A tryptophan on one of the target's strands is the most distinctive residue of this site, where hydrophobic side chains lie among acidic loops. The target is a DUF2188 domain-containing protein from Endozoicomonas montiporae, and the binder is an 83-residue helical minibinder.

Target sequence: MSKLLGKYDYWIVDQDDELVWQGECRDQAREVIDRIIDREDGYYYLCERDVGIIMEGGDLDKEPEPISSN

Starting binder: SSERYVKESRKLIEEIVKKHPDLRNVAEKALRKAILAGMVKEFKKLLEEIIKKGASRTESKRLILRFGVQAQIKYYNKELANQ

Backbone model:
């Protein structure tokens, strides 16, 4: 059972598909992606369940720091 | 069948990579996501449009990455619905 992602309506991923954040509140999600874009290198997507990408931004020519990679 | 679209998409990726060699990884990742999501026909059409309009490197990267995220969302939503 996918409790983490299946529970939340909003999540943010970077350009390398790394999950950066997830939550239930749209206004909080919007504030978080704005903060991430301002503070972190890379390009980010705010996703809403059953809708798709609702916000995106960042610097496409900068790579985010890897959180986990193989 | 999807196998035909995968082969055609790989050829189009090679055309894009000739102009923008640094986009190989991005394009191959997006193709993998398209395969998992069942969106390879749509991906092929995106690649054809990128080539036809002569999109810049940055625009090509943006379009391909965005497609990949959309495919991943579809795949993820599909997997959650099956639980």

Every structure and outcome here is a model's prediction, and none comes from an experiment.

At the start, the binder works mainly through helix 4. Its V69 and I73 cover the target's Y45, C47, G52 and I53, while its R57 and R66 form salt bridges with the target's D61 and E56. From helix 2, binder K33 pairs with target D17. Each step mutates the current lead, meaning the best binder so far.

## Step 1: K29V

Q: How would you characterise the impact of K29V on the bound state?

A: The bound state is predicted to be destabilised, so the mutation is dropped. Binder K29, on helix 2, only grazes target D16, yet the valine variant cannot be placed reliably on the target. Lysine may supply a useful positive charge near this acidic loop.

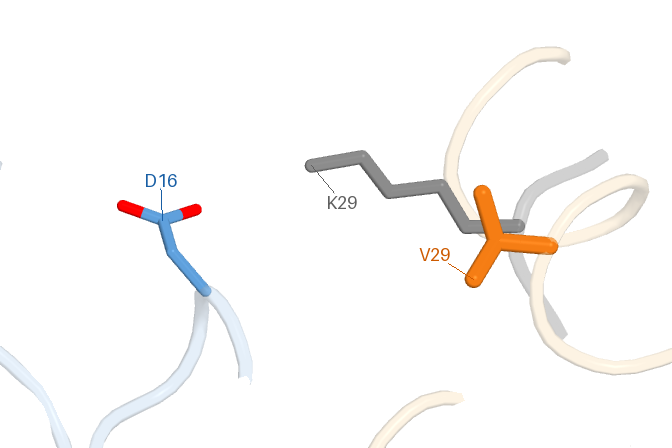
K29V beside target D16, with the old side chain in gray, the new one in orange and target residues in blue. Only one of the repeated predictions is pictured each time, with dashes for its possible hydrogen bonds; only those that persist from model to model count as bonds in the text.

## Step 2: K29N and I73R

Q: Are K29N and I73R bad news for binding?

A: Yes, very bad news in the prediction, and neither is kept. Binder K29 lies near target D16, and I73 rests against target C47 and G52. The variant has no dependable binding position. A long, charged arginine plausibly fits that nonpolar patch poorly, but its effect cannot be separated from that of K29N.

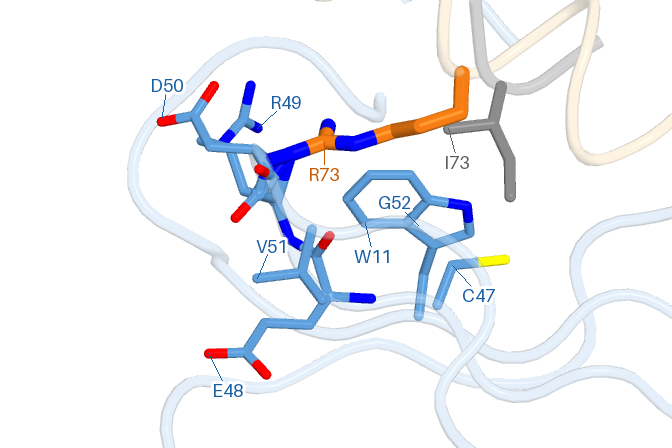
I73R with target W11, C47, D50, G52 and their neighbours.

## Step 3: L65I

Q: Is complex formation favoured or disfavoured by L65I?

A: Disfavoured, as modelled, so leucine stays. Binder L65, on helix 4, lies against target Q15, whereas isoleucine leaves the docking uncertain. The two side chains are the same size, which suggests that shape matters: isoleucine branches closer to the backbone.

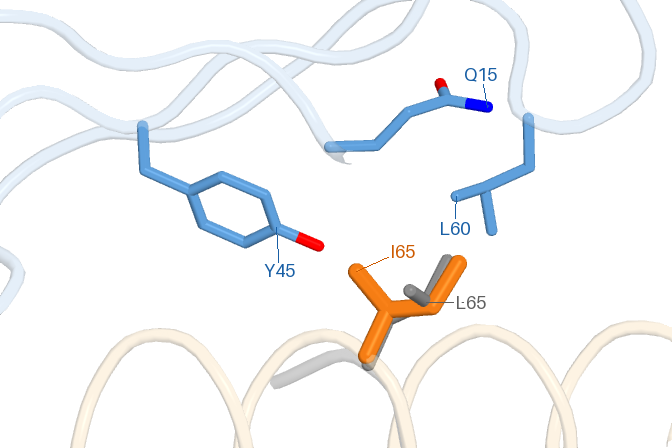
L65I with target Q15, Y45 and L60.

## Step 4: K29E and N77H

Q: What do K29E and N77H do to the bound state?

A: They are predicted to destabilise it, and the current lead stands. Binder K29 skims target D16, while N77 on helix 4 skims target R49 and D50. No convincing complex emerges after the change. Glutamate might be repelled by the acidic loop, or histidine might be too bulky.

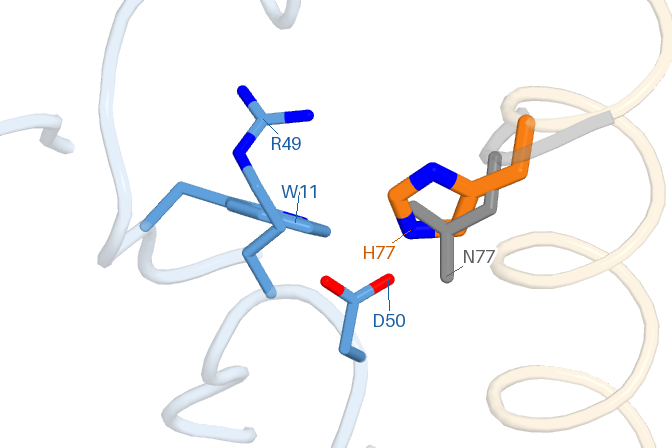
N77H with target W11, R49 and D50.

## Step 5: R66A

Q: Is R66A bad news for binding?

A: Yes, predicted binding suffers greatly, and arginine is retained. Binder R66, on helix 4, lies across target I53 and forms a salt bridge with target E56. Alanine has neither the reach nor the charge for these jobs, which probably explains why the variant finds no settled position.

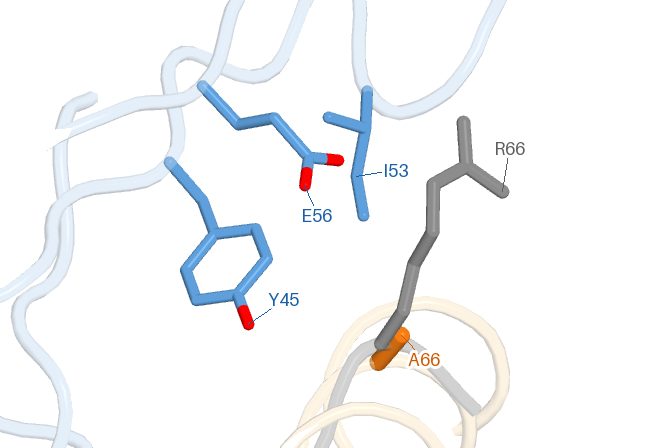
R66A with target Y45, I53 and E56.

## Step 6: L65M

Q: Does L65M favour or disfavour complex formation?

A: It is computed to disfavour it and is set aside. Methionine preserves leucine's contact with target Q15 and also reaches target L60, so the contacts do not explain the loss. One possibility is the cost of holding a more flexible side chain still.

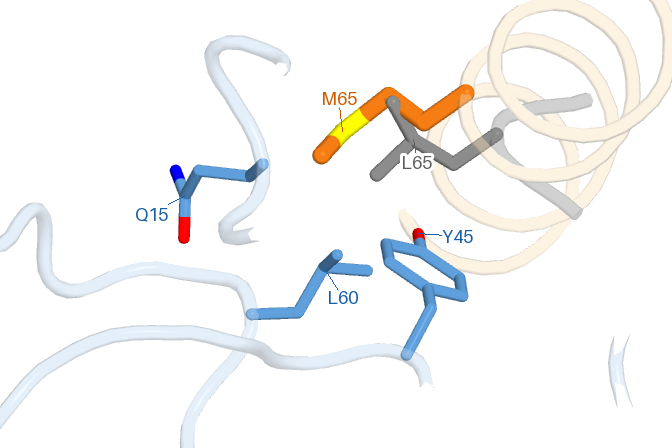
L65M with target Q15, Y45 and L60.

## Step 7: Y76F and L80H

Q: How do Y76F and L80H affect the bound state?

A: The modelled bound state is destabilised, and both are discarded. Binder Y76, on helix 4, touches target L5, and L80, in the following loop, touches target G6. The variant's placement is uncertain. Either the missing tyrosine hydroxyl or the more polar histidine could be responsible.

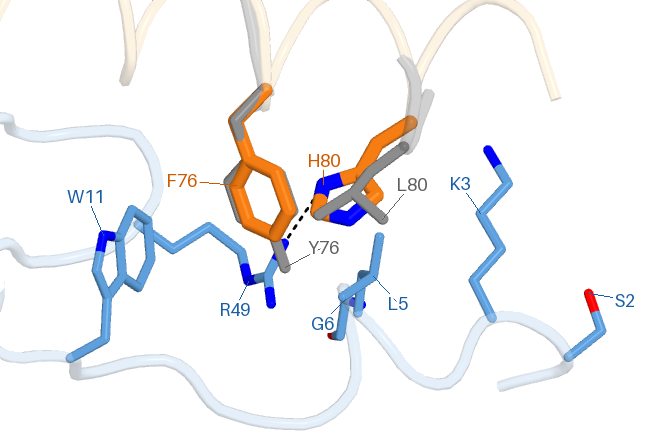
Y76F and L80H with target residues including L5, G6, W11 and R49.

## Step 8: K61V and L65V

Q: Do K61V and L65V spell bad news for binding?

A: Yes, the predicted loss is large, so the current lead is unchanged. On helix 4, binder K61 leans on target L60 and hydrogen-bonds to its backbone, while L65 meets target Q15. The variant yields no trustworthy arrangement. A valine side chain cannot make that hydrogen bond and suits helices poorly, so both mutations may contribute.

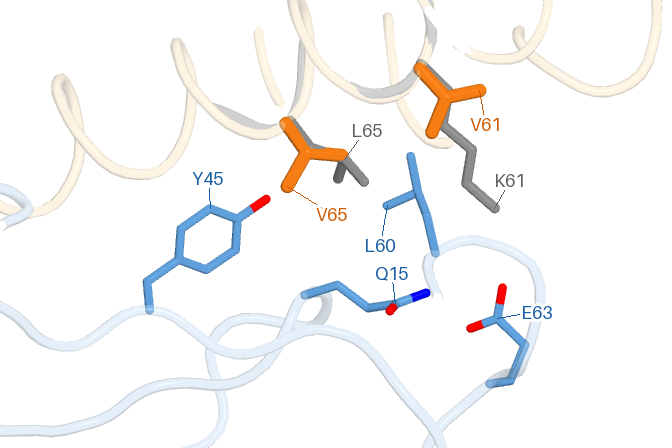
K61V and L65V, laid onto the earlier design's pose, with target Q15, Y45, L60 and E63.

## Step 9: K33H

Q: Is complex formation favoured or disfavoured by K33H?

A: Strongly disfavoured in the model, so lysine stays. Binder K33 bridges from helix 2 to target D17, and with histidine the binder has no clear seat. Histidine is shorter and mostly uncharged at neutral pH, so it probably cannot replace the salt bridge.

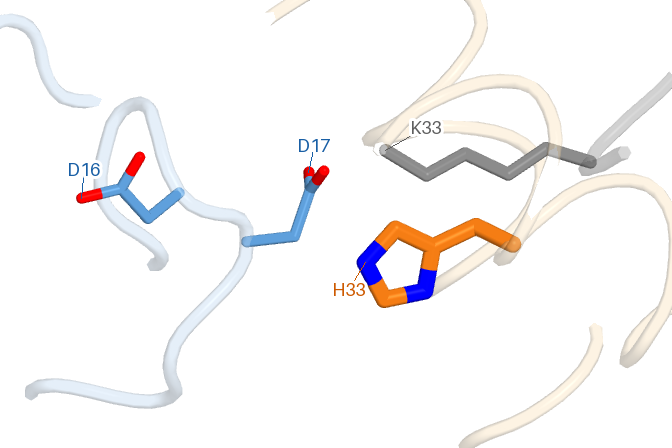
K33H with target D16 and D17.

## Step 10: K41E and N77S

Q: How would you characterise the impact of K41E and N77S on the bound state?

A: It is predicted to be stabilised, and both mutations enter the current lead. Where binder N77 only brushes target R49 and D50, serine settles against D50 and hydrogen-bonds to its backbone. Binder position 41, on helix 3, makes no lasting target contact with either residue. The small hydroxyl side chain offers the visible explanation, but a contribution from K41E cannot be excluded.

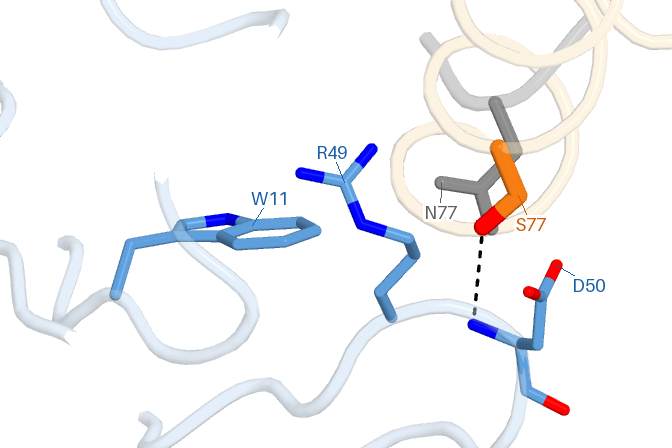
N77S with target W11, R49 and D50.

## Step 11: L65M and Q70M

Q: Are L65M and Q70M bad news for binding?

A: Yes, predicted binding is weaker, and neither is carried forward. Binder M65 adds target Y45 and L60 to the existing Q15 contact, while position 70 on helix 4 touches target I53 before and after. Binder R62 also gains a salt bridge with target E56. These gains leave the result unexplained, though it agrees with the outcome of L65M alone.

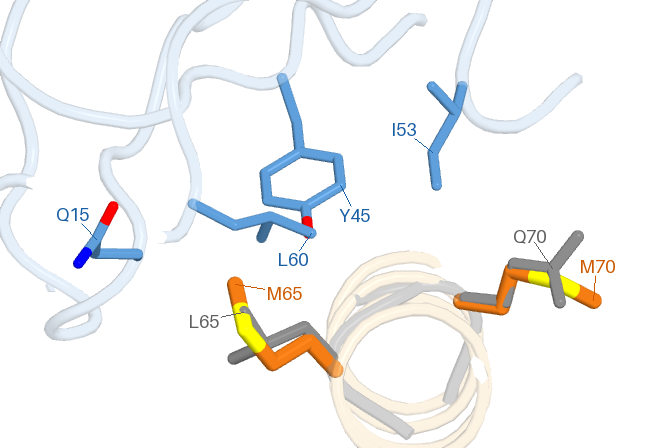
L65M and Q70M with target Q15, Y45, I53 and L60.

## Step 12: L80G

Q: Does L80G favour or disfavour complex formation?

A: It is predicted to favour it and joins the current lead. Binder L80 by now rests on target R49, which glycine hardly reaches. Meanwhile, binder Y76 gains a backbone hydrogen bond with R49. A smaller, more flexible loop residue may let the end of helix 4 sit more comfortably.

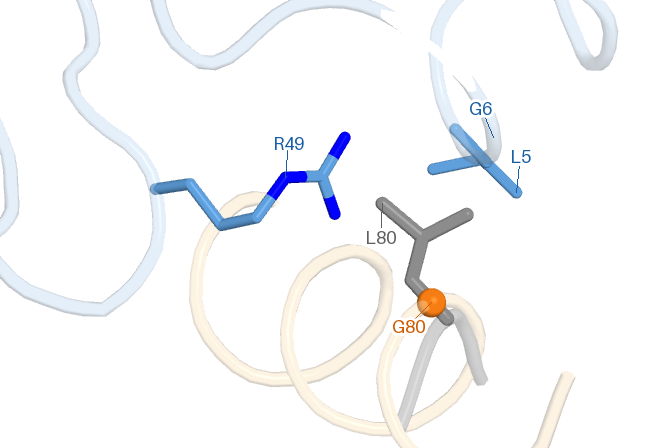
L80G with target L5, G6 and R49.

## Step 13: T58K and Y76M

Q: What happens to the bound state with T58K and Y76M?

A: It is destabilised in the model, and both are dropped. On helix 4, binder T58 scarcely meets target L60 and D61, whereas lysine forms a salt bridge with D61. Binder Y76 touches target M1, L5 and W11; methionine touches L4 and W11 and keeps the backbone bond with R49. Elsewhere, binder K29 reaches target D17 and binder Q70 leaves target I53. Losing the aromatic ring may outweigh the new charge pair.

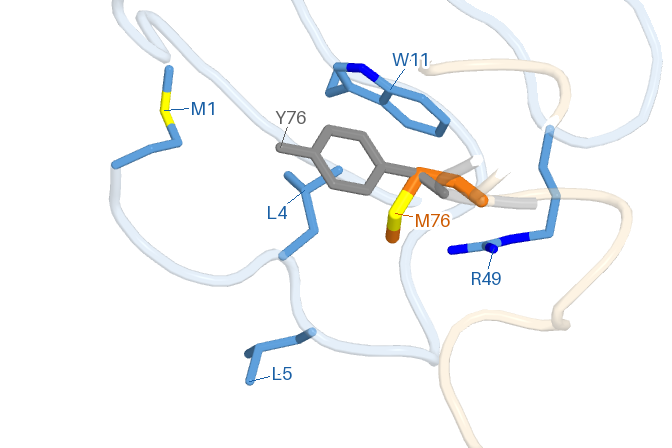
Y76M with target M1, L4, L5, W11 and R49.

## Step 14: R62E and L65V

Q: Would R62E and L65V be bad news for binding?

A: Yes, predicted binding is far poorer, and the current lead stands. Binder R62, on helix 4, lies against target L60, whereas glutamate puts a negative charge near target E56. Binder L65 lightly touches target Q15, Y45 and L60; valine presses on Q15, D17 and Y45.

The wider interface shifts too. Binder V26 meets target D16, and binder K29 meets target D17 and pairs with E18. Binder R57 loses its salt bridge with target D61, and binder Q70 loses target I53. Charge repulsion is a plausible cause, though valine may share the blame.

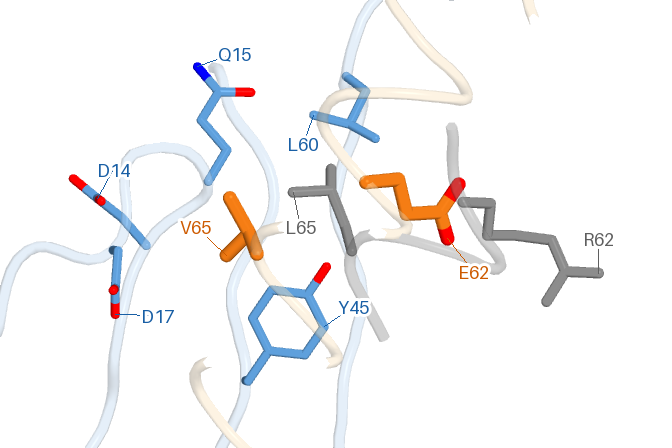
R62E and L65V with target D14, Q15, D17, Y45 and L60.

## Step 15: K33D

Q: Is complex formation favoured or disfavoured by K33D?

A: Heavily disfavoured, by prediction, so the mutation is rejected. The salt bridge with target D17 disappears, and aspartate finds no stable partner. A new hydrogen bond from binder Q72 to D17 apparently fails to compensate. Together with K33H, this suggests that position 33 needs a long, positively charged side chain.

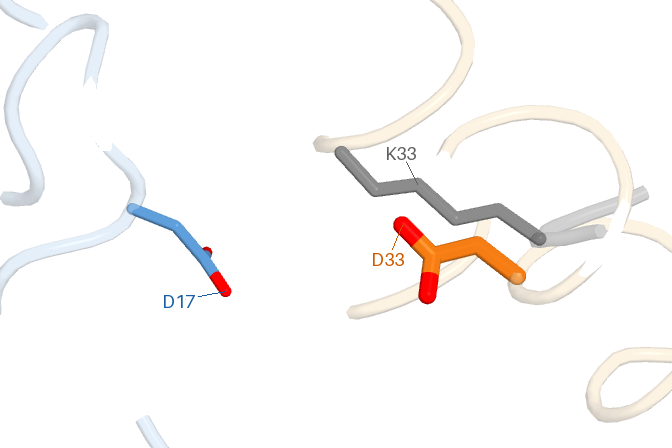
K33D with target D17.

## Step 16: Q72D

Q: How does Q72D affect the bound state?

A: The computed bound state is stabilised, and Q72D enters the current lead. Binder Q72, on helix 4, makes only glancing contact with target M1, V13 and D17. Aspartate sits more firmly against M1 but also lies near the negatively charged D17. The closer fit may outweigh that repulsion, although the contacts give no full explanation.

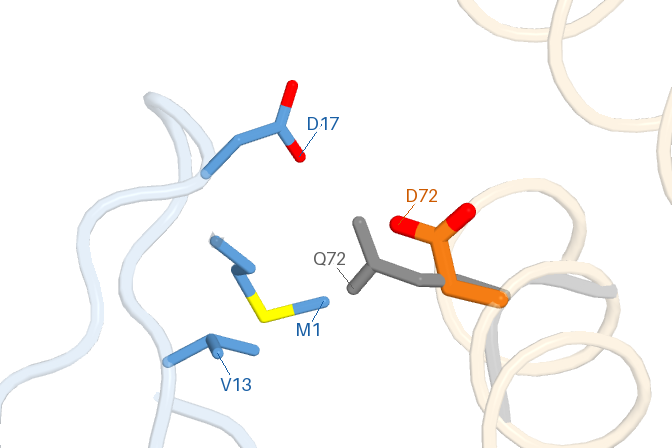
Q72D with target M1, V13 and D17.

## Step 17: R57N and I73V

Q: Are R57N and I73V bad news for binding?

A: No, they are good news for predicted binding, and both are kept. Binder R57, on helix 4, no longer holds a steady contact at this stage, and asparagine makes none either. At binder position 73, valine retains target W11, C47 and G52 while giving up I53. The smaller hydrophobic group may fit more neatly, but neither mutation is tested alone.

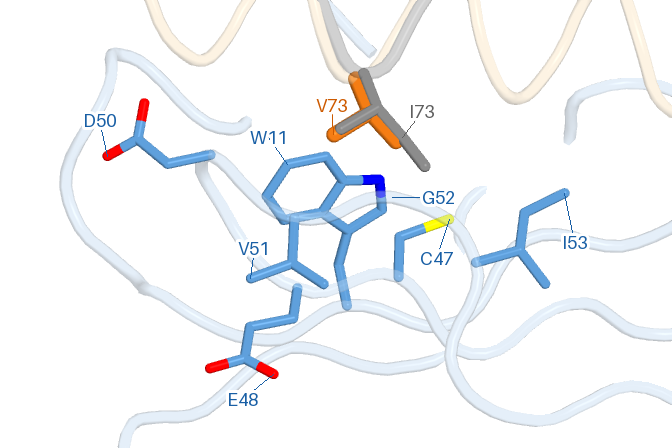
I73V with target W11, C47, G52, I53 and their neighbours.

## Step 18: Q70M and S77W

Q: Do Q70M and S77W favour or disfavour complex formation?

A: They are predicted to disfavour it strongly, and neither is adopted. Binder M70 keeps glutamine's contact with target I53 and adds G52. Binder W77 lies against target R49 and D50 but lacks serine's hydrogen bond to the D50 backbone. Trading that bond for bulk is a likely cost, though Q70M, also present in step 11, may contribute.

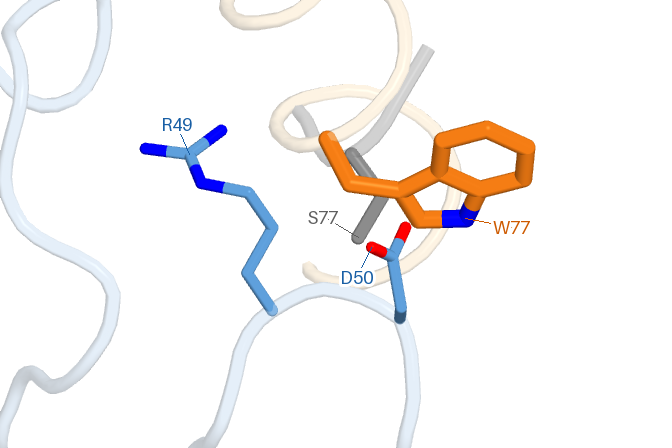
S77W with target R49 and D50.

## The final design

The best design overall is the lead from step 17, carrying K41E, R57N, Q72D, I73V, N77S and L80G. It is predicted to bind far better than the starting binder, and its interface is modelled with confidence.

Final sequence: SSERYVKESRKLIEEIVKKHPDLRNVAEKALRKAILAGMVEEFKKLLEEIIKKGASNTESKRLILRFGVQADVKYYSKEGANQ

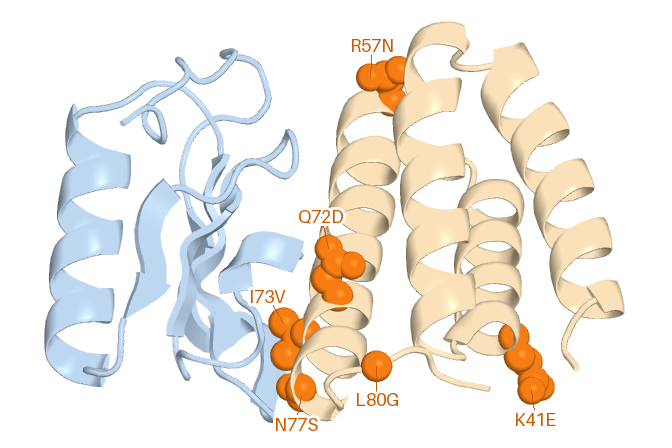
The whole final complex, with the target in pale blue, the binder in pale orange and side chains that differ from the start as orange spheres.

## What this target wants

The predictions favour a helix that lays modest hydrophobic side chains on the target's strands: binder V69 against target V13, Y45 and I53, and binder V73 against target W11, C47 and G52. Binder R62 and L65 cover target L60, with leucine preferred over isoleucine or methionine at 65, and binder Q70 rests on target I53.

Around this core, they favour long, positive side chains at binder K33 and R66, paired with target D17 and E56. Near the helix end, the preferred binder combines an aromatic Y76 against target M1 and L4, a small S77 bonded to the backbone of target D50, and a glycine at 80. Aspartate is favoured over glutamine at binder position 72, despite nearby target D17.

The predictions argue against removing the charges at binder positions 33 and 66, or replacing K29 with valine. Less certainly, because these mutations come in pairs, they discourage valine at 61, an acid at 62, methionine at 70, arginine at 73, replacing tyrosine at 76 and bulky rings at 77. Extra contacts alone do not reliably improve predicted binding to this target.